Changes to a minibinder at the surface of a MarR regulator

The starting design was a helical minibinder of 74 residues, which laid its first two helices against a DNA-binding MarR family transcriptional regulator from the Terrabacteria group.

Target sequence: MAADSEVPAAGADAPAALDPVIHAPARLRIMASLAGLADGDTIKFPRLQKVLGMTGGNLITHIRKLEGAGYVRSEKAGRTTTLSLTDSGRAAFHAYRQSLRDLLGSD

Starting binder: SEEDEEEMLEAFLNILRDAVKNNEEPSPDVLDYLRETMRDFGSEEAAGKKLDARLAALIKADPRAEALIKLIQQ

A model of the two together, with the target as the first chain:
């Protein structure tokens, strides 16, 4: 009997597992930068690239993965691309931080 | 703003330069992004002319760029 309960809700009593979408060096850095923005704020693609020191191609690749997970939103402001966390992305990042803290044995 | 658009254009050109330097075809995700950006700049005559001039200069500096630019324009 397969059940929908096999898909854990965000913040459930899942093991201290690290979200594999976020748990990658490039994507973790992207998530952390976007999480540092004030709620409702966005950052332009060229600015984010400068902050992270990534090549444009590498940044695009990882942004697309984060968008596919529903964590990051890209929007156009004229000919400029802006980036921000979705509500789901913010919640997933908070859960990731909690999982990482549990794994490392918080002092 | 015009400064923001210049930064976006420069970021676009740097992705092209990197792809040409590395002699690698960009991934589908990167190609989609480049196509979107090229379309955005081509939506207005002045921006499109600026883009075309920068692409011509890129080809003149490194003729290998022409094939990649044609791929993006498809």
């Amino acid at each position: 009997m397969a059940a929908d309960s096999e898909v854990p809700a965000a913040g459930a009593d899942a093991p201290a597992a690290l979200d594999p979408v976020i748990h990658a060096p490039a994507r973790l850095r992207i998530m952390a930068s976007l999480a540092g923005l004030a709620d409702g704020d966005t950052i332009k693609f060229p600015r984010l690239q400068k902050v992270l020191g990534m090549t444009g191609g590498n940044l695009i690749t990882h942004i697309r993965k984060l968008e596919g997970a529903g964590y990051v939103r890209s929007e156009k402001a004229g000919r400029t691309t802006t980036l921000s966390l979705t509500d789901s992305g913010r919640a997933a990042f908070h859960a990731y931080r909690q999982s990482l803290r549990d794994l490392l044995g918080s002092d | 703003s015009e400064e923001d658009e210049e930064e976006m254009l420069e970021a676009f050109l740097n992705i092209l330069r990197d792809a040409v330097k590395n002699n690698e075809e960009p991934s589908p995700d990167v190609l989609d992004y480049l196509r979107e950006t090229m379309r955005d700049f081509g939506s207005e005559e002045a921006a499109g002319k600026k883009l075309d001039a920068r692409l011509a200069a890129l080809i003149k500096a490194d003729p290998r760029a022409e094939a990649l630019i044609k791929l993006i324009q498809q």

All structures and binding outcomes here were computed, and none had experimental support.

The binder's Met8, Ala11, Ile15, Val30 and Tyr33 covered a largely nonpolar target surface that included Phe45, Pro46, Gly56, Gly57 and Ile60. Around it, acidic binder residues paired with the target's Lys44, Arg64, Lys76 and Arg79. Each variant was made from, and compared with, the best design so far, called the parent sequence.

1. Tyr33, which rested on target Phe45 and Ile60 from the binder's second helix, was changed to Phe. The variant outperformed the start in silico and became the parent sequence. The ring kept both contacts, suggesting that this nonpolar patch suited it better without the hydroxyl.

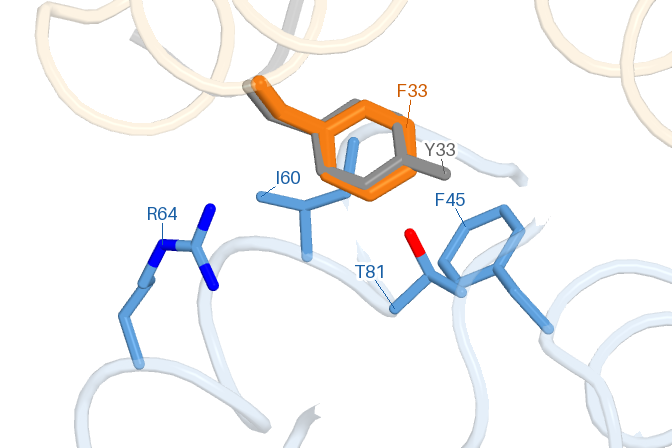
Tyr33 to Phe near target Phe45 and Ile60, with the old side chain gray, the new one orange and target residues blue. Only one of the repeated predictions is pictured each time, with dashes for its possible hydrogen bonds; a bond that most other predictions lack is treated as absent in the text.

2. This variant combined Glu7 to Phe, Ala11 to Tyr, Val30 to His and Phe41 to Asp. On the target, Glu7 had met Pro46 and Arg47, Ala11 had touched Phe45 and Pro46, Val30 had covered Gly57 and Ile60, and Phe41 had leaned on Arg79. Predicted affinity decreased sharply. No reliable binding arrangement emerged; crowding at position 11 was one possible cause among several.

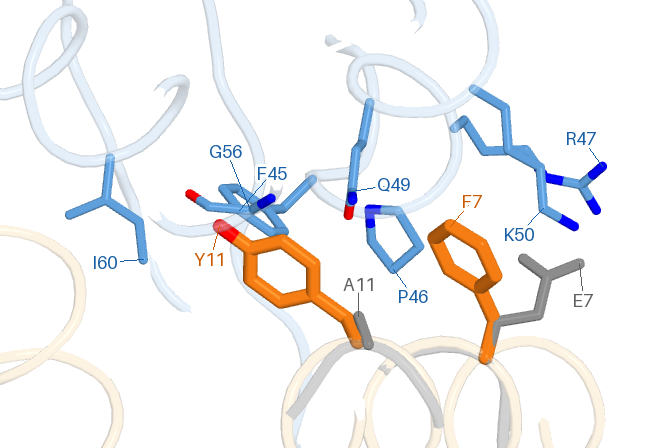
Ala11 to Tyr and Glu7 to Phe, overlaid on the parent's pose near target Phe45, Pro46 and Arg47.

3. Asp4 to Glu, Ile15 to Val, Asp29 to Ala and Glu36 to Phe altered residues that contacted target Lys44, Gly56, Arg64 and Lys76, respectively. The result was a poorer predicted binder. Those partners remained and Val15 also reached target Ile60, but Phe36 could not form the salt bridge to Lys76, and binder Asp40 left target Arg79. Losing acidic groups beside basic residues may have contributed.

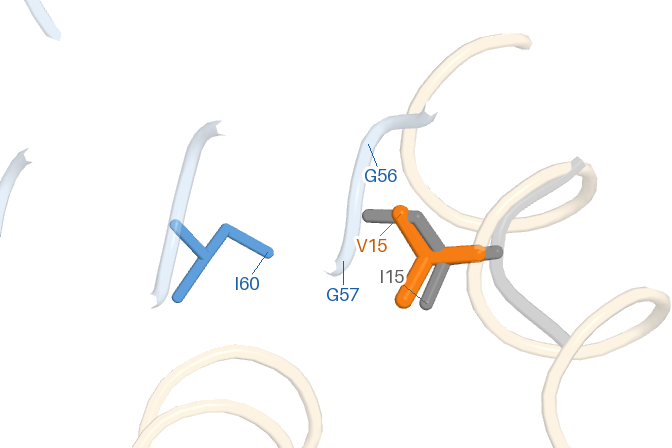
Ile15 to Val beside target Gly56, Gly57 and Ile60.

4. Asp18, a first-helix residue that only grazed target Thr55, was changed to Glu. Predicted affinity was essentially unchanged, and the parent sequence stayed. The longer side chain found no lasting partner, consistent with a position at the rim of the interface.

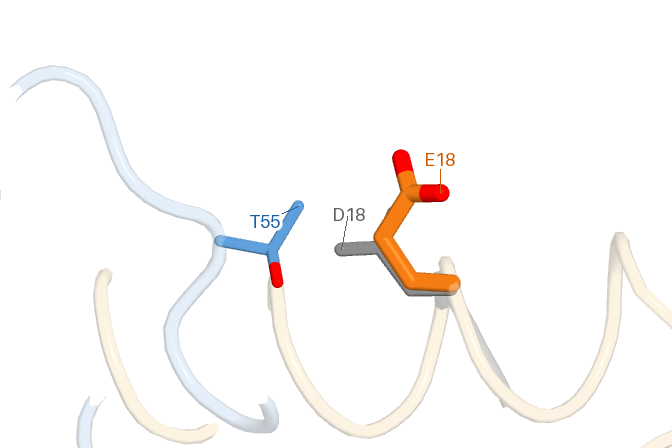
Asp18 to Glu near target Thr55.

5. Asp18 to Glu returned alongside Glu5 to Asp, Ala19 to Tyr and Glu36 to Ser. Glu5 and Glu36 had formed salt bridges with target Arg79 and Lys76, while Asp18 and Ala19 had made little or no contact. The modelled interaction got stronger, and all four changes entered the parent sequence. Asp5 kept its salt bridge and Ser36 hydrogen-bonded to Lys76. Tyr19 lay against target Gly57, while Glu18 met target Thr55 and hydrogen-bonded to the backbone of Gly56. Broader coverage of this exposed backbone plausibly helped, though no single change could be credited.

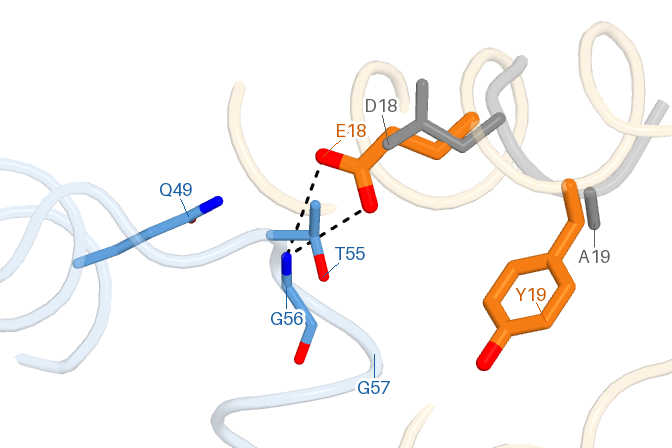
Asp18 to Glu and Ala19 to Tyr near target Thr55, Gly56 and Gly57.

6. Ala11, tucked against target Pro46 from the first helix, was changed to Asp. By the model, this variant was far less likely to bind. Asp11 held no stable contact, binder Met8 lost target Phe45, and binder Glu18 lost target Thr55 and Gly56. A carboxylate is costly to bury against nonpolar atoms, and it probably displaced the helix.

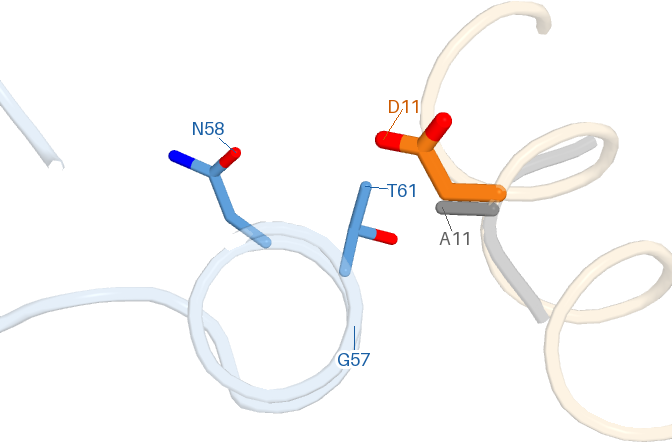
Ala11 to Asp near target Gly57, Asn58 and Thr61, with the old binder overlaid on the new pose.

7. Asp40 to Leu replaced a second-helix residue that lay against target Lys76 and Arg79 and formed a salt bridge with the lysine. The modelled interaction got much weaker, and the binder could not be placed with confidence. Leucine is similarly branched but uncharged, so these basic neighbours seemed to require the acid.

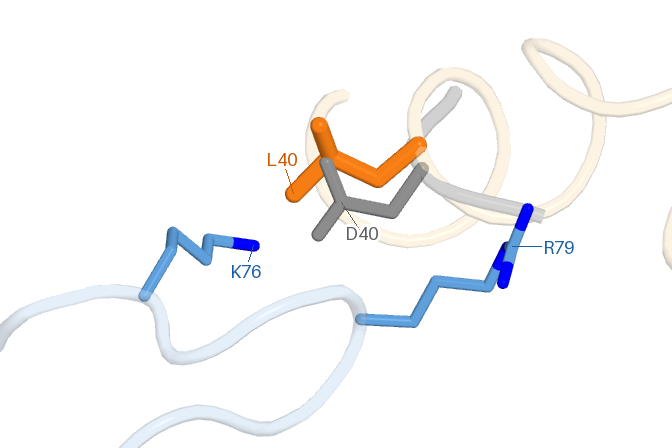
Asp40 to Leu, overlaid on the parent's pose beside target Lys76 and Arg79.

8. Asp5 to Thr, Phe33 to Val, Thr37 to Ser and Asp40 to Asn came together. Asp5 and Asp40 had paired with target Arg79 and Lys76, Thr37 had brushed that lysine, and Phe33 had covered target Phe45, Ile60 and Thr81. The variant underperformed badly in silico, leaving its position on the target uncertain. Removing both charges and the central ring probably took away too much at once.

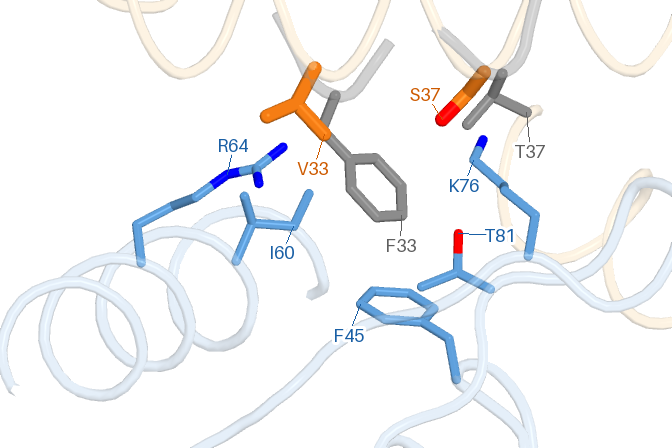
Phe33 to Val and Thr37 to Ser, overlaid on the parent's pose near target Phe45, Ile60 and Lys76.

9. Asp4, early in the first helix, was changed to Thr. It had made a salt bridge with target Lys44 and a backbone hydrogen bond to target Thr80. Predicted affinity fell steeply. Thr4 kept the backbone bond and hydrogen-bonded to Lys44, while binder Asp40 fitted less closely against target Lys76. The lost charge pair may have mattered, although the contacts hardly explained so large a drop.

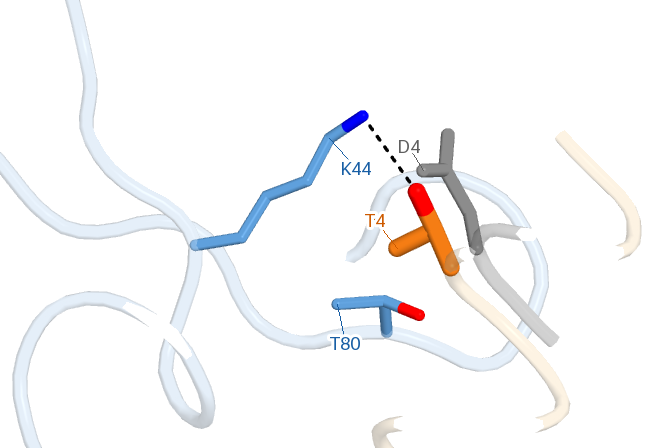
Asp4 to Thr beside target Lys44 and Thr80.

10. The changes were Phe33 to Tyr, Ser36 to Thr, Glu44 to Ser and Ile72 to Val. Phe33 had occupied the nonpolar patch, Ser36 had bonded to target Lys76, the loop residue Glu44 had paired with target Arg79, and Ile72 had no regular partner. This was a poorer predicted binder. Tyr33 lost target Thr81, Thr36 lost Lys76, and hydrogen bonds from binder Ser43 and Ser44 replaced the loop's salt bridge to Arg79. The new bonds apparently did not offset the losses.

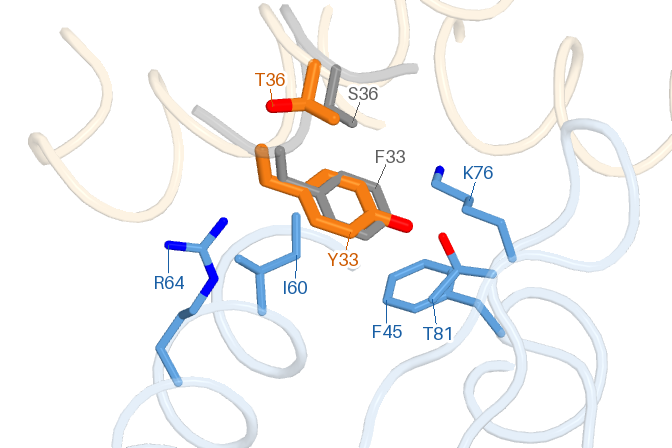
Phe33 to Tyr and Ser36 to Thr near target Phe45, Ile60, Lys76 and Thr81.

11. Asp5 to Glu and Asp32 to Ser, at salt bridges with target Arg79 and Arg64, accompanied Met8 to Gln and Phe33 to His, both beside target Phe45. The modelled interaction weakened greatly. Glu5 kept its bridge and Gln8 bonded to the backbone of target Thr81, but Ser32 scarcely reached Arg64, and neither Gln8 nor His33 touched Phe45. Making the centre more polar was a likely cost.

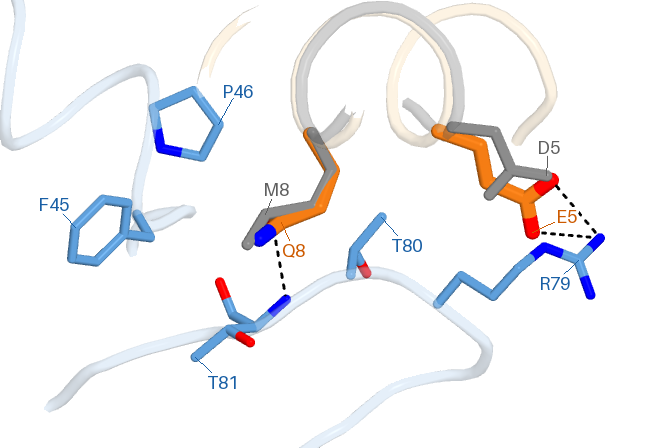
Met8 to Gln and Asp5 to Glu near target Phe45, Arg79 and Thr81.

12. Asp40, the acid beside target Lys76 and Arg79, was changed to Trp. Binding became much less likely, by the model. Trp40 touched both residues and target Thr80 and made a backbone hydrogen bond to Arg79, yet Lys76 lost its salt bridge and its bond to binder Ser36. As with leucine, nonpolar surface seemed no substitute for charge.

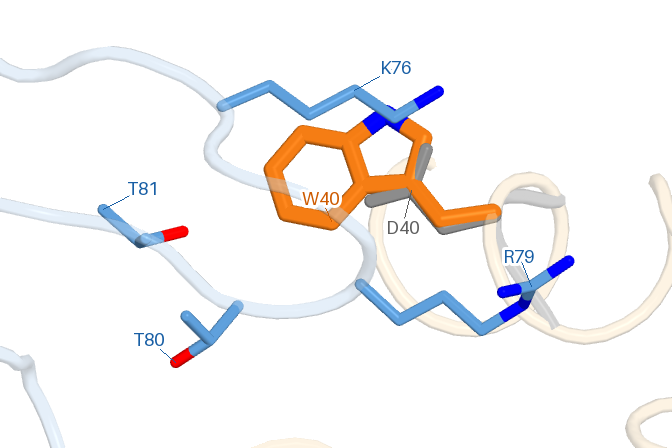
Asp40 to Trp among target Lys76, Arg79 and Thr80.

13. Asp40 to Trp was combined with Ile15 to Lys, Ser27 to Thr and Phe41 to Trp. Ile15 had touched target Phe45 and Gly56, the loop residue Ser27 had skimmed target Thr61, and Asp40 and Phe41 had both met target Arg79. Predicted affinity decreased greatly, and no dependable complex emerged. Trp40 alone had already been very costly, so little could be inferred about the others.

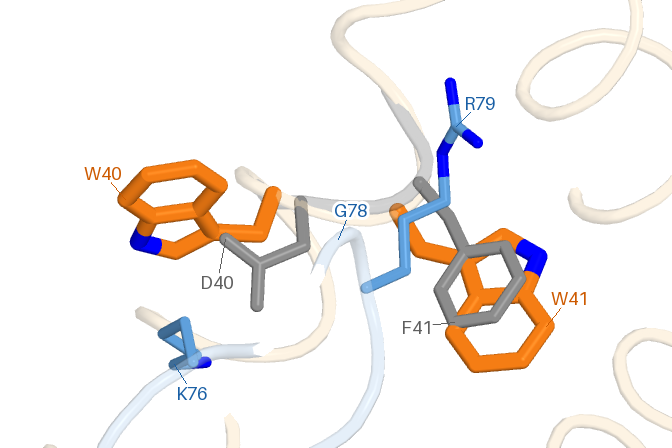
Asp40 to Trp and Phe41 to Trp, overlaid on the parent's pose near target Lys76 and Arg79.

14. Thr37, in the second helix and only lightly in contact with target Lys76, was changed to Asp. The variant was a far poorer predicted binder, without a well-defined placement. Position 37 lay one turn from binder Phe33, where a carboxylate may have been too shielded from water.

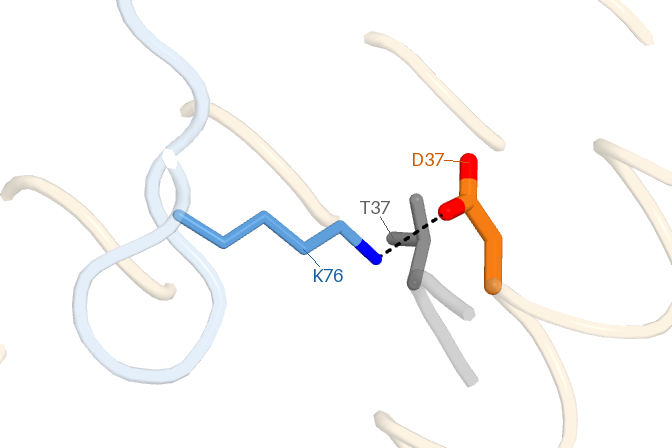
Thr37 to Asp near target Lys76.

15. Met8 to Tyr replaced the first-helix side chain nestled among target Phe45, Pro46 and Thr80. The variant underperformed in silico. Tyr8 kept those contacts, reached target Arg79 and hydrogen-bonded to target Thr81, but binder Asp5 loosened against Arg79, as did Ser36 and Asp40 against target Lys76. The rigid ring perhaps disturbed neighbours that flexible methionine had accommodated.

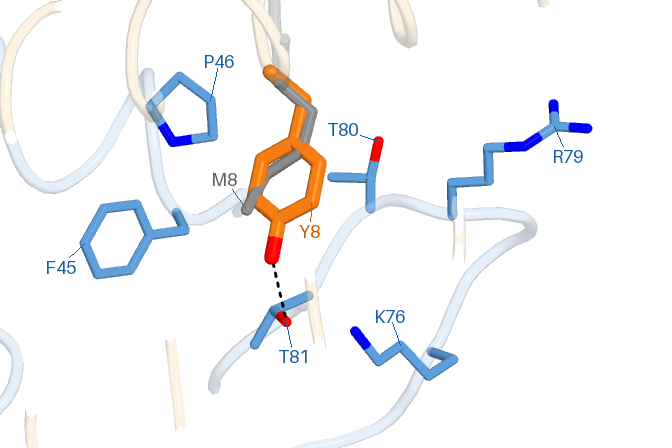
Met8 to Tyr among target Phe45, Pro46, Thr80 and Thr81.

16. This variant carried Glu7 to Phe, Glu18 to Gly, Phe33 to Tyr and Thr37 to Ile. On the target, Glu7 had touched Pro46, Glu18 had engaged Thr55 and Gly56, Phe33 had covered the nonpolar patch, and Thr37 had grazed Lys76. The modelled interaction became far weaker, with too uncertain a geometry to assign contacts. Glycine may have destabilized the first helix, but its effect was not isolated.

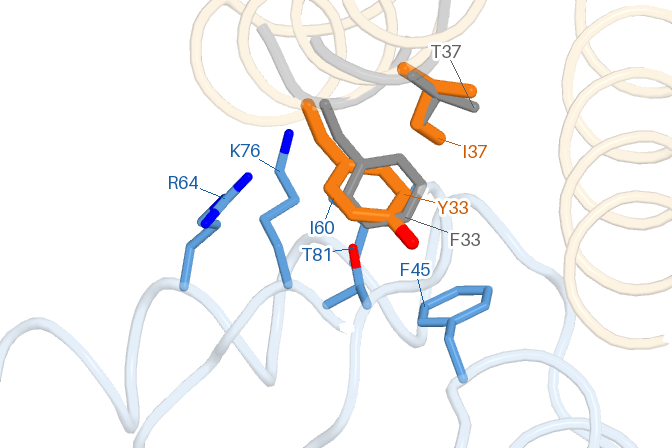
Phe33 to Tyr and Thr37 to Ile near target Phe45, Ile60 and Lys76.

17. Phe41, which lay against target Arg79 late in the second helix, was changed to Ile. Predicted affinity decreased. Ile41 hardly reached the arginine, binder Asp40 lost it too, and binder Phe33 lost target Thr81. A flat aromatic face probably supported the arginine better than a shorter, branched chain.

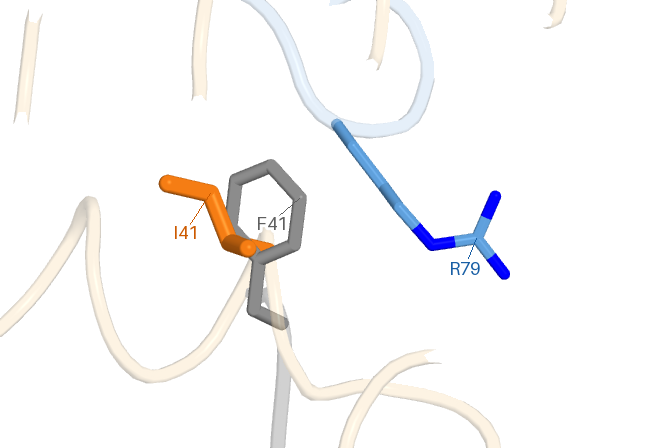
Phe41 to Ile beside target Arg79.

18. Thr37, with its glancing contact to target Lys76, was changed to Glu. By the model, the variant was less likely to bind. Glu37 formed a salt bridge with Lys76 and a hydrogen bond with target Thr81, while binder Ser36 and Phe33 lost those respective partners. Its longer reach may have repaid part of the cost of burying a charge, which would fit a milder loss than with Asp.

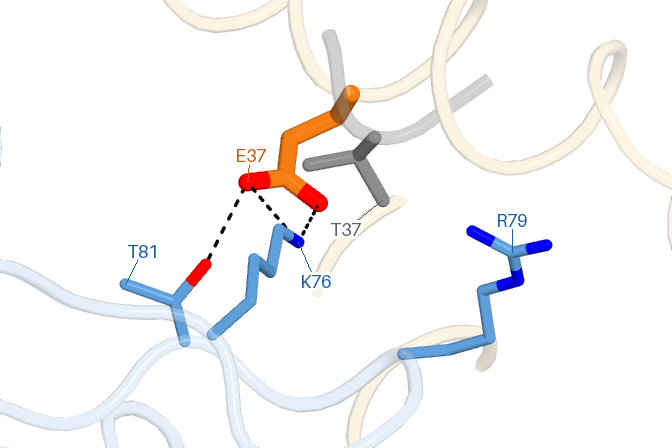
Thr37 to Glu near target Lys76, Arg79 and Thr81.

19. Glu7 to Met, Met8 to Glu, Val30 to Gly and Asp40 to Tyr were made together. Glu7 and Met8 had shared target Pro46, Val30 had covered target Gly57 and Ile60, and Asp40 had paired with target Lys76. The variant greatly underperformed in silico and had no trustworthy docking geometry. Charge in the nonpolar centre, lost packing and removal of Asp40 were all plausible causes.

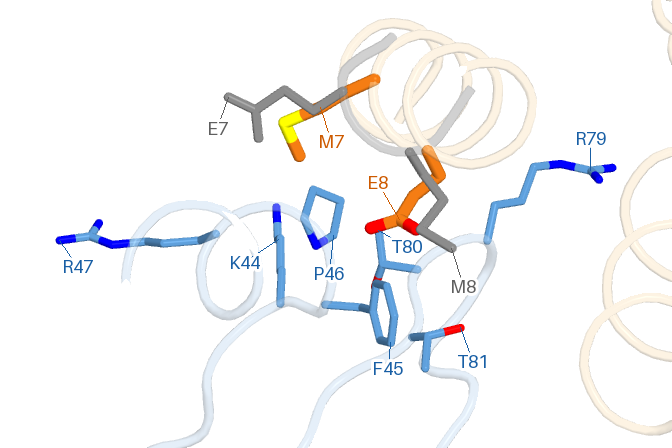
Met8 to Glu and Glu7 to Met near target Phe45, Pro46 and Thr80.

The best design was variant 5, a far better predicted binder than the start, with a confidently modelled interface. It carried Glu5 to Asp, Asp18 to Glu, Ala19 to Tyr, Tyr33 to Phe and Glu36 to Ser.

Final binder: SEEDDEEMLEAFLNILREYVKNNEEPSPDVLDFLRSTMRDFGSEEAAGKKLDARLAALIKADPRAEALIKLIQQ

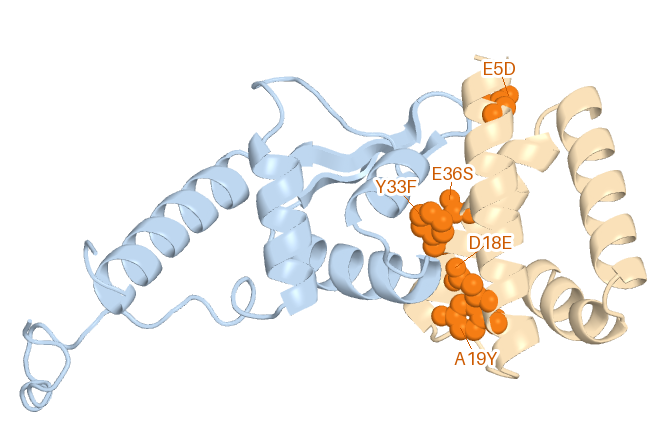
The final complex, with the target pale blue, the binder pale orange and side chains differing from the start as orange spheres.

The predictions favored a nonpolar centre over the target's Phe45, Pro46 and Ile60, built from the binder's flexible Met8, small Ala11, aliphatic Ile15 and Val30, and Phe rather than Tyr at 33. Around it they favored binder acids facing target bases: Asp4 with Lys44 and Asp40 with Lys76 had the clearest support, while Asp5 and Glu44 met Arg79 and Asp32 met Arg64. The binder's aromatic Phe41 also suited target Arg79. Its Glu18 and Tyr19 extended coverage over target Thr55 to Gly57, although their benefit appeared only within a group of changes.

The predictions argued against acids at binder positions 11 and 37, a bulky ring at 8, and loss of the charge at 4 or 40. Added contacts alone were a poor guide, since Tyr8, Glu37 and Trp40 each gained some, displaced others and lowered predicted affinity.